Substitutions in an antibody Fv against a Moraxella atlantae deaminase

Target deaminase, possibly a single domain: MNFMQYAYEVSKQSTCLKRRVGCVVVKDNIVISIGFNHGYDEVCHCDMNNKNPHVLHAEEMALKDIDSADSIYVTYKPCDKCMLIIQSKGIKNVYYK

Starting Fv: VH: EVQLQESGAELMKPGASVKISCKATGYTYTTYAVEWIKQRPGHSLEWIGEIWINFDIIYYNEKVKGKVTFTADASSNTAYMQLSSLTSEDSAVYYCARDDDPHDYWGQGTTLTVSS VL: DIELTQSPATLSVTPGDSVSLSCRASQSIRGDLHWYQQKSHESPRLLIKYADELLSGIPSRFSGSGSGTDFTLSINSVETEDFGVYFCQQVFERPLTFGGGTKLDIK

Here is the predicted structure of the unmutated complex.
């Protein structure tokens, strides 16, 4: 299975007008979670400068209920905060475009 | 205030190796990426690759395979780039940079001169 | 590798003129293009992220537009501090690549 292509397809669910981010989390060669960036209220202007607490990153959505996983695929480079979360889940293999 | 401080200018002979450092101060996060960029006189900027500090992730531009080695010391917040088998083509200014929204941070540049 | 072609190579203007700098990608990069300014003997400075997102602290006379393959950096009423070289960079896929630059000179 092409996990990066799957993450790209997931990104299409993003409610963000400009930059759509998709994410898949893999354990034992199986997708165990997905995420996409979105706002809590309406359409959001998601970008790398996002300090609005009402916007959720794709990685944050994908990892919120995950204890551990093998790898994660993201359609954009994770920010530092998301990398810390990924690290805290014991994920060693991080792939992004 | 976040700052990136690179090591000083280097004058090297062909065939030698050199290690350029990039020390970060004022970072809020303990895991972050450092980008390395080359600029030869009269040329554009060339992306060499990136290394994540305090996480085992490194990406190289395929064009520098075998020339460049990235390392890091998380305890000192310092990234390193080693260039081996130096030639005149390696003479350039080398920048370290970090782009963590909403900010753009660049080192001051390290001038490397390779001459006989 | 994605090639970025910037034009013109050099642009000579008088302070107060308005200018547009072009960056063309060899394939669609969506909106994943950054613009940098580099003044003589200085490190590059990021001006615009993702085609049109002006960074905090950058004067509002700078703006960016475009998507796909054709991108433009515009400067309304150039000031003397704006002279230097402008680079575009694609961040769509690795390896990240830069355009050749446009030198903005005083006429």
């Amino acid at each position: 299975m092409n996990f990066m292509q799957y993450a790209y397809e997931v990104s299409k669910q993003s409610t963000c007008l400009k930059r759509r981010v998709g994410c898949v989390v893999v354990k034992d060669n199986i997708v165990i979670s997905i995420g996409f960036n979105h706002g809590y209220d309406e359409v959001c202007h998601c970008d790398m400068n996002n300090k609005n607490p009402h916007v959720l990153h794709a990685e944050e959505m994908a990892l919120k209920d995950i204890d551990s996983a093998d790898s994660i695929y993201v359609t954009y480079k994770p920010c530092d905060k998301c990398m810390l979360i990924i690290q805290s889940k014991g994920i060693k293999n991080v792939y992004y475009k | 205030e976040v700052q990136l401080q690179e090591s000083g200018a280097e004058l090297m002979k062909p065939g030698a190796s050199v290690k350029i450092s990039c020390k970060a101060t004022g970072y809020t996060y303990t895991t972050y990426a450092v980008e390395w960029i080359k600029q030869r006189p009269g040329h554009s900027l060339e992306w060499i690759g990136e290394i994540w500090i305090n996480f085992d992730i490194i990406y190289y531009n395929e064009k520098v395979k075998g020339k460049v080695t990235f390392t890091a010391d998380a305890s000192s917040n310092t990234a390193y780039m080693q260039l081996s088998s130096l030639t005149s083509e390696d003479s350039a200014v080398y920048y370290c940079a970090r782009d963590d929204d909403p900010h753009d941070y660049w080192g001051q540049g390290t001038t490397l001169t390779v001459s006989s | 590798d994605i090639e970025l072609t910037q034009s013109p190579a050099t642009l000579s203007v008088t302070p107060g003129d308005s200018v547009s700098l072009s960056c063309r990608a060899s394939q669609s990069i969506r909106g994943d293009l950054h613009w940098y300014q580099q003044k003589s003997h200085e490190s590059p400075r990021l001006l615009i992220k993702y085609a049109d997102e002006l960074l905090s602290g950058i004067p509002s006379r700078f703006s960016g537009s475009g998507s796909g393959t054709d991108f433009t950096l515009s400067i309304n009423s150039v000031e003397t501090e704006d002279f230097g070289v402008y680079f575009c960079q694609q961040v769509f896929e690795r390896p990240l690549t830069f355009g050749g630059g446009t030198k903005l000179d005083i006429k």

Binder residues carry H: for the heavy chain or L: for the light chain, and target residues have no prefix. Numbering is sequential along each chain, with no antibody scheme applied. All structures and effects on binding are computed, and none is measured.

The heavy chain covers a target helix bearing Asp80, Met83, Leu84, Ile86 and Gln87, along with strand residues Val94 and Tyr96 and the loop residue Lys77. The light chain meets Tyr96 and loops bearing Lys18, Arg19, Tyr76 and Lys97. Each candidate is built on and compared with the template, the best design so far. Its substitutions are tested together, so their individual roles are inferences.

Candidate 1. With H:Tyr29Phe/H:Pro102Gln/L:Lys49Gln, affinity for the target will probably fall sharply. In the template, H:Tyr29 lies against Asp80, Lys81 and Leu84, while the other positions only graze the target. Phenylalanine lacks a hydroxyl that may suit those charged neighbours, but the variant has no reliable pose to confirm this.

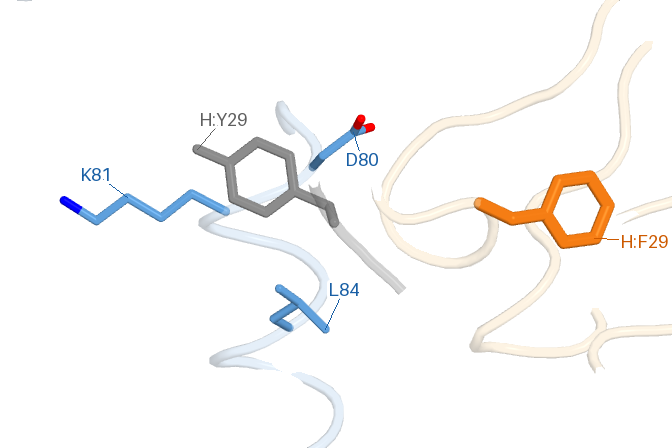
H:Tyr29Phe laid onto the template's pose near Asp80, Lys81 and Leu84, with the old side chain gray, the new one orange and target residues blue. In every panel, a dashed line is a polar contact in that particular model; the text goes by what most predictions agree on, which may be fewer bonds.

Candidate 2. Predicted binding with H:Thr31Val/H:Pro102Asp/L:Arg94Phe improves, and this becomes the template. H:Val31 gives up threonine's hydrogen bond to Gln87 and packs against Met83 as well as Leu84, plausibly a better match for that hydrophobic patch. L:Phe94 loses arginine's hydrogen bond to the Tyr96 backbone but rests on Tyr96 and Lys97, removing a positive charge near the lysine. H:Asp102 makes no lasting contact. Elsewhere, L:Arg30 and L:Val91 gain hydrogen bonds to the Thr75 backbone and Lys97 respectively, and H:Asp100 no longer crowds the like-charged Asp80.

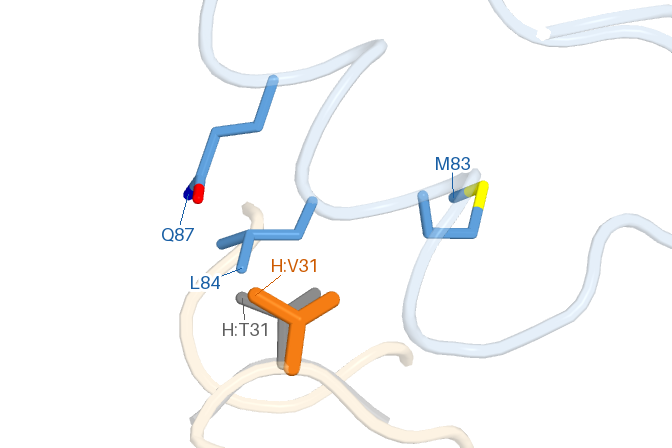
H:Thr31Val with Met83, Leu84 and Gln87.

Candidate 3. H:Thr30Pro/H:Asn54Gly/H:Phe55Met is predicted to be affinity-neutral and is not kept. H:Pro30 settles against Leu84, and H:Gly54 retains the hydrogen bond to Gln87, which needs only its backbone. H:Met55 still covers Met83 and Gln87, though not Ile86, suggesting that a long, flexible hydrophobe can stand in for the ring.

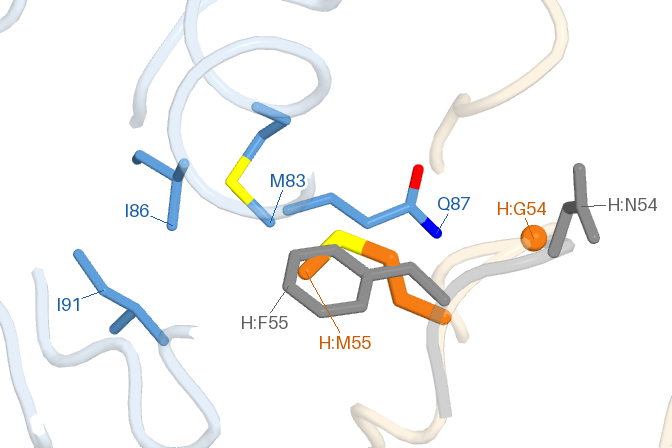
H:Phe55Met and H:Asn54Gly with Met83, Ile86 and Gln87.

Candidate 4. H:Val31Asn/L:Asp32Phe/L:Val91Tyr will probably reduce affinity greatly. No dependable pose emerges. Asparagine would put a polar amide against Met83 and Leu84, and the added rings might crowd the area around Tyr76 and Lys97.

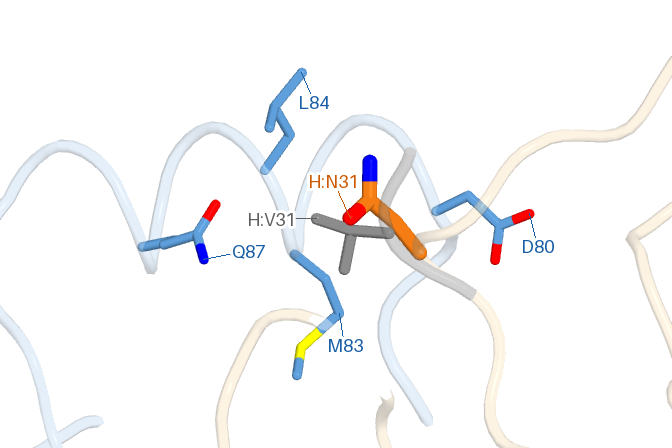
H:Val31Asn laid onto the template's pose near Met83 and Leu84.

Candidate 5. Binding with H:Tyr27Trp/H:Tyr32Leu/L:Asp32Leu is predicted to worsen greatly. The pose is uncertain, but tryptophan lacks the hydroxyl that H:Tyr27 can offer its hydrogen-bond partner Asp80. The template's H:Tyr32 and L:Asp32 only brush the target, so contacts say little about their part.

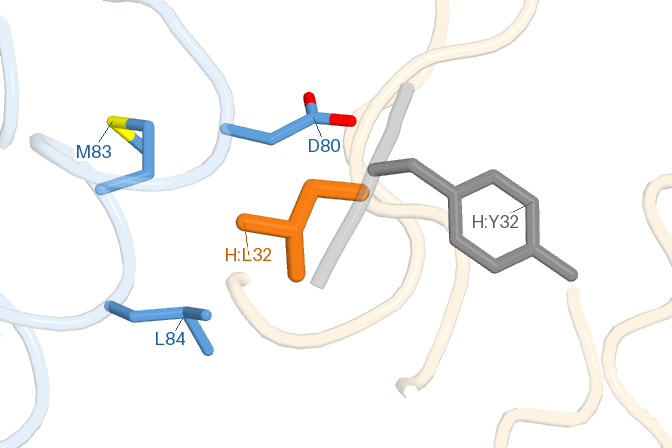
H:Tyr32Leu with Asp80, Met83 and Leu84.

Candidate 6. H:Tyr29Phe/H:Phe55Ile/L:Val91Ala is a strongly affinity-reducing change in the prediction, with no reliable pose. H:Tyr29 again loses its hydroxyl. Short, branched isoleucine may fit over Met83 and Gln87 less well than phenylalanine or methionine. Alanine could in principle keep L:Val91's backbone bond to Lys97.

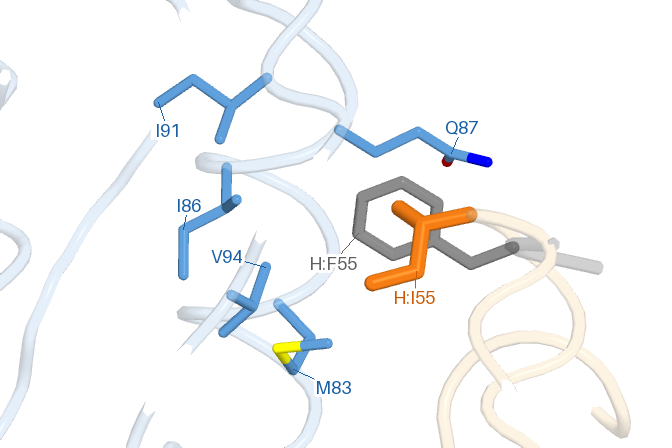
H:Phe55Ile laid onto the template's pose near Met83, Ile86 and Gln87.

Candidate 7. With H:Val31Ser/L:Arg30Asp/L:Glu93Gln, affinity will probably drop steeply. The complex cannot be placed with confidence. Serine offers little surface to Met83 and Leu84, and aspartate is unlikely to reproduce arginine's reach to the Thr75 backbone and Tyr76. Glutamine also removes a negative charge near Lys97.

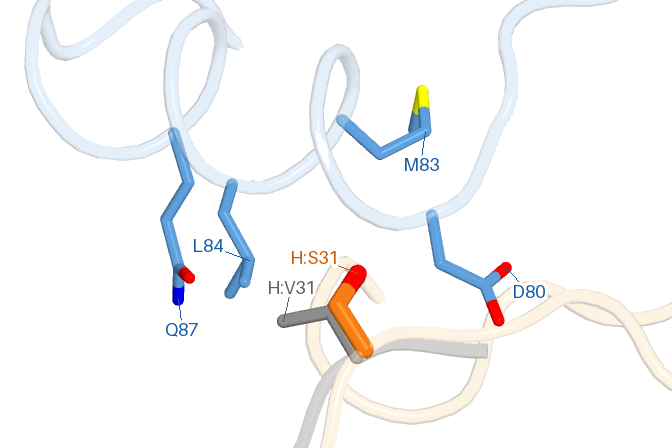
H:Val31Ser with Met83, Leu84 and Gln87.

Candidate 8. Modelled binding with H:Asn54Pro/L:Arg30Asn/L:Glu53Asp worsens. H:Pro54 loses the backbone bond to Gln87, possibly because proline has no amide hydrogen and constrains the loop. L:Asn30 lets go of Thr75 and Tyr76, and heavy-chain contacts with Asp80, Lys81 and Ile86 also lapse. L:Asp53 keeps the salt bridges to Lys18 and Arg19, making it the least likely cause.

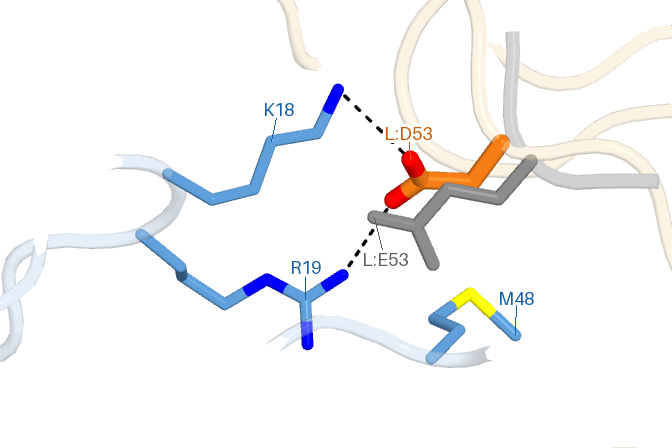
L:Glu53Asp with Lys18, Arg19 and Met48.

Candidate 9. H:Tyr29Phe/H:Phe55Pro/L:Glu53Thr is computed to reduce affinity heavily, leaving no trustworthy pose. Proline is probably too compact to cover the helix, and threonine cannot form salt bridges with Lys18 and Arg19. Every candidate containing H:Tyr29Phe fares badly, though it never appears alone.

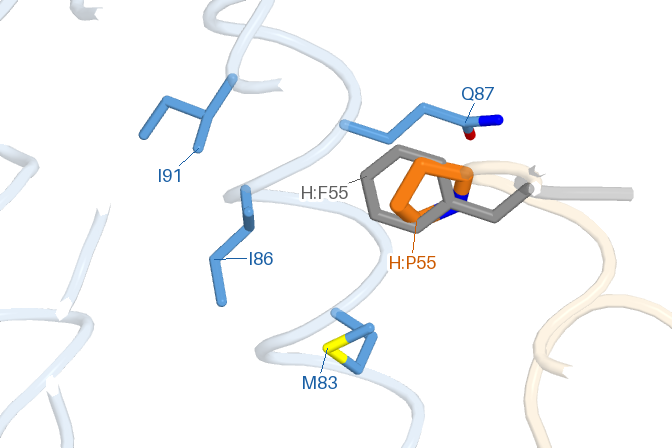
H:Phe55Pro laid onto the template's pose near Met83, Ile86 and Gln87.

Candidate 10. With H:Tyr27Arg/L:Tyr50Phe/L:Phe94Tyr, affinity will probably decrease by a wide margin. H:Arg27 loses the hydrogen bond to Asp80 and forms no salt bridge in its place. L:Phe50 stays against Arg19 and Tyr76 but loses the backbone bond to Lys18. L:Tyr94 gains a hydrogen bond to Tyr96, yet it leaves Lys97, as do L:Val91 and L:Leu96. New bonds, including one from L:Asp32 to Tyr76, apparently do not compensate.

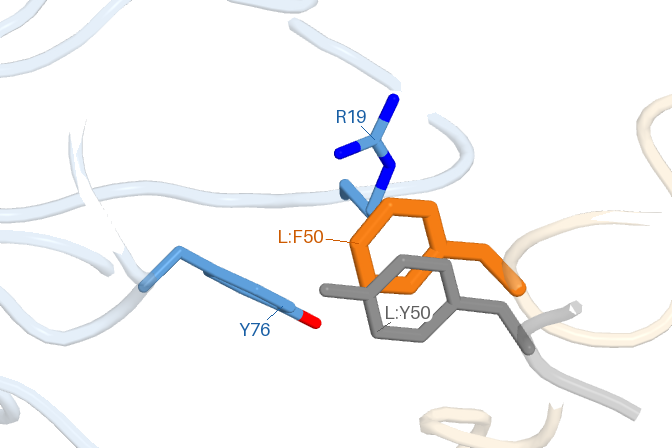
L:Tyr50Phe with Arg19 and Tyr76.

Candidate 11. Binding with H:Tyr32Val/H:Trp52Leu/H:Tyr59Phe is expected to worsen severely. H:Leu52 keeps Met83 but loses tryptophan's packing against Lys77 and its hydrogen bond to Tyr96. Without a hydroxyl, H:Phe59 cannot bond to the Val94 backbone. H:Val32 gains Met83, while H:Glu35 loses its salt bridge to Lys77. This edge of the site seems to need aromatics that also donate hydrogen bonds.

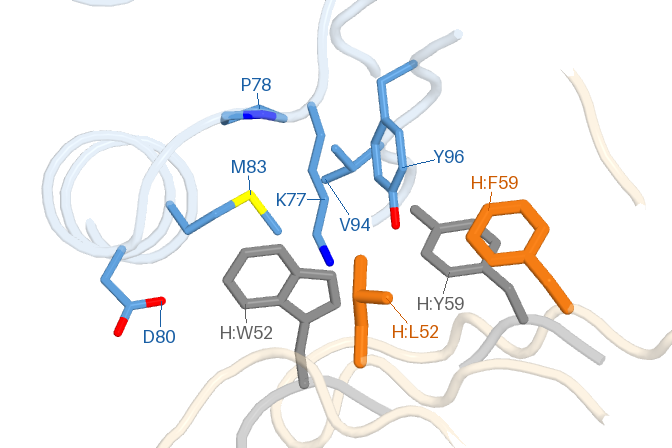
H:Trp52Leu and H:Tyr59Phe with Lys77, Met83, Val94 and Tyr96.

Candidate 12. H:Ala33Ser/H:Val34Ile/L:Leu96Asn is predicted to enhance affinity and becomes the template. Where alanine only grazes Lys77, H:Ser33 hydrogen-bonds to it, a plausible source of the gain because a small hydroxyl can accept a bond from lysine with little added bulk. H:Ile34 remains off the target, and L:Asn96 gives up leucine's packing against Lys97. The gain comes despite losing the H:Glu35 salt bridge to Lys77 and hydrogen bonds from H:Tyr27 to Asp80 and L:Tyr50 to Lys18, so contacts explain it only partly.

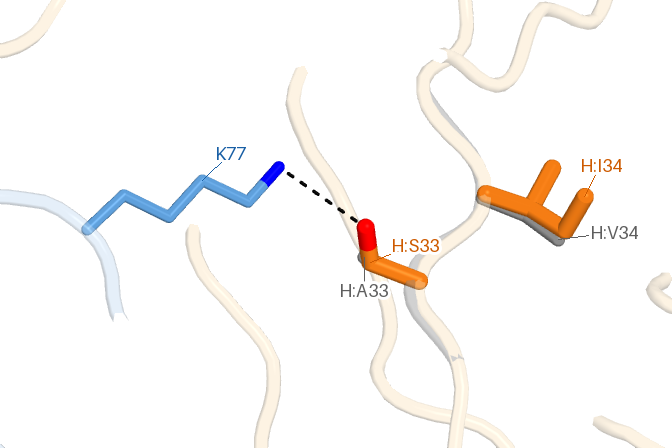
H:Ala33Ser and H:Val34Ile with Lys77.

Candidate 13. With H:Val31Ala/H:Ile57Leu/H:Asp101Pro, affinity will probably decline sharply. No pose is dependable. Alanine offers Met83 and Leu84 less surface, leucine changes the shape presented to Val94, and proline may distort the loop that meets Met48.

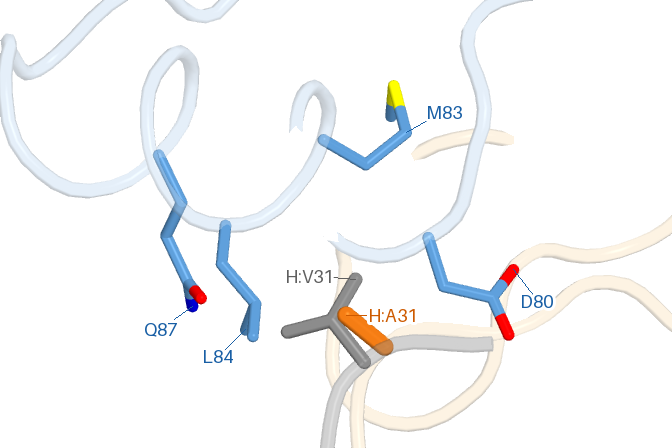
H:Val31Ala with Met83, Leu84 and Gln87.

Candidate 14. Predicted binding with H:Glu35Arg/H:Phe55Gly/L:Phe94Leu worsens greatly. Glycine abandons the packing against Met83, Ile86, Gln87 and Val94, and neighbouring H:Asn54 loses its bond to Gln87. L:Leu94 only skims Tyr96, while H:Arg35 brings a positive charge near Lys77. New contacts from H:Ile57 to Met83 and L:Asp32 to Tyr76 appear insufficient to offset this.

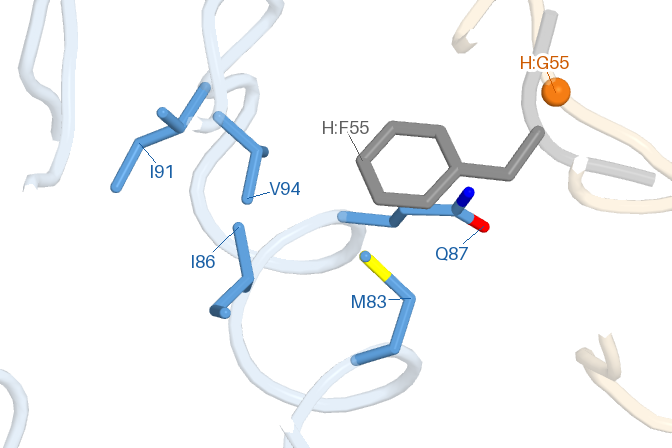
H:Phe55Gly with Met83, Ile86, Gln87 and Val94.

Candidate 15. H:Asn54Gln/L:Asp52Gln/L:Glu53Val is modelled as strongly affinity-reducing, with no convincing pose. It removes the acidic pair facing Lys18 and Arg19, which probably costs electrostatic attraction. Glutamine could still make the backbone bond to Gln87, so its role is unclear.

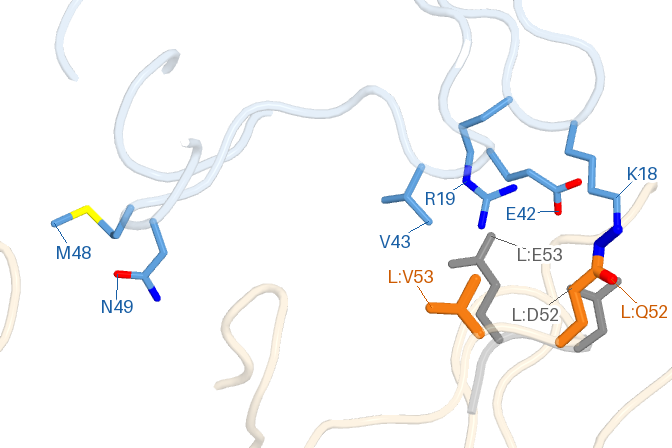
L:Glu53Val and L:Asp52Gln with Lys18, Arg19 and Met48.

Candidate 16. With H:Glu35Asn/L:Arg30Lys/L:Glu93Leu, affinity will probably decrease. L:Lys30 keeps the charge but loses Thr75 and Tyr76 and merely brushes Tyr8, suggesting that arginine's flat, hydrogen-bonding guanidinium group matters. The other substitutions remove acids that touch Lys77 and Lys97 only lightly but may attract them from a distance.

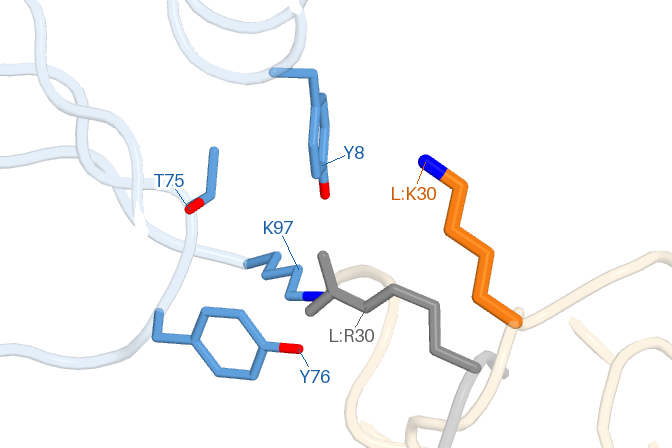
L:Arg30Lys with Tyr8, Thr75 and Tyr76.

Candidate 17. Predicted binding with H:Tyr32Phe/H:Asp102Asn/L:Asp52Asn holds, and the template stays. H:Phe32 grazes Asp80 as tyrosine does. L:Asn52 loses the salt bridge to Lys18 and H:Val31 leaves Met83, but H:Asn102 gains a hydrogen bond to Asp47, with new packing against Asp47 and Met48 nearby. These changes may cancel, or L:Asp52 may be dispensable while L:Glu53 remains.

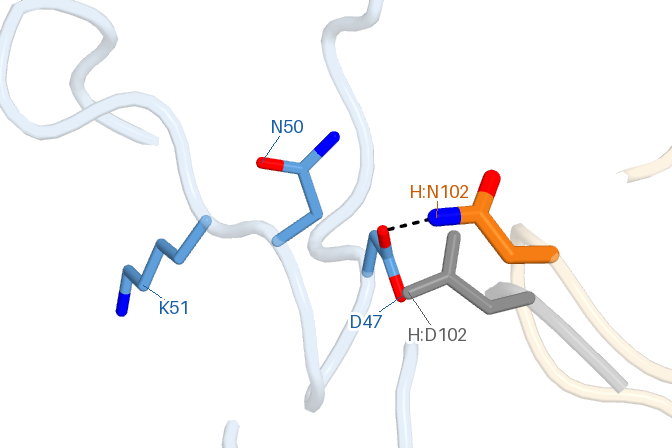
H:Asp102Asn with Asp47, Asn50 and Lys51.

The best design is candidate 12, which carries H:Thr31Val/H:Ala33Ser/H:Val34Ile/H:Pro102Asp/L:Arg94Phe/L:Leu96Asn. It is predicted to bind far better than the starting Fv, with moderate confidence in the modelled interface.

Final Fv: VH: EVQLQESGAELMKPGASVKISCKATGYTYTVYSIEWIKQRPGHSLEWIGEIWINFDIIYYNEKVKGKVTFTADASSNTAYMQLSSLTSEDSAVYYCARDDDDHDYWGQGTTLTVSS VL: DIELTQSPATLSVTPGDSVSLSCRASQSIRGDLHWYQQKSHESPRLLIKYADELLSGIPSRFSGSGSGTDFTLSINSVETEDFGVYFCQQVFEFPNTFGGGTKLDIK

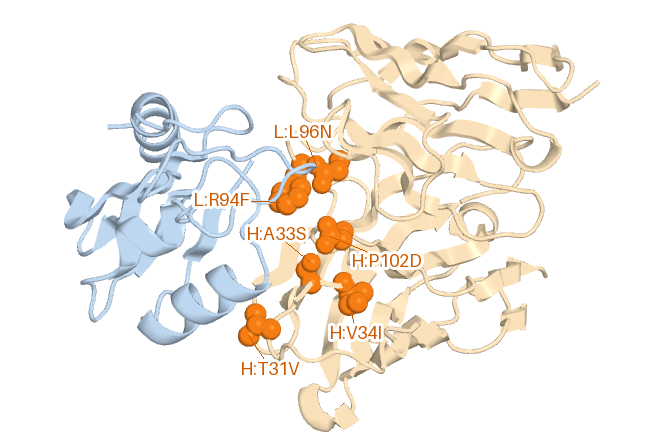
The whole final complex, with the target pale blue, the binder pale orange and side chains that differ from the start as orange spheres.

The predictions favor hydrophobic cover for the target helix, with valine at H:31 against Met83 and Leu84, and phenylalanine, or possibly methionine, at H:55. Along the strand they favor phenylalanine at L:94 against Tyr96, with H:Trp52 and H:Tyr59 supplying both packing and hydrogen bonds, and H:Ile57 on Val94.

Around that core, they favor complementary polar groups: H:Ser33 and H:Glu50 for Lys77, H:Arg98 and the neighbouring H:Tyr29 for Asp80, and an acid at L:53 for Lys18 and Arg19. Arginine is preferred at L:30, where it reaches Thr75 and Tyr76.

The changes to avoid, as far as grouped substitutions can show, are shrinking H:31 or making it more polar, shortening H:55, putting proline at H:54, removing the hydrogen-bonding groups of H:Tyr29, H:Trp52 or H:Tyr59, replacing L:Arg30, and stripping the negative charge opposite Lys18 and Arg19.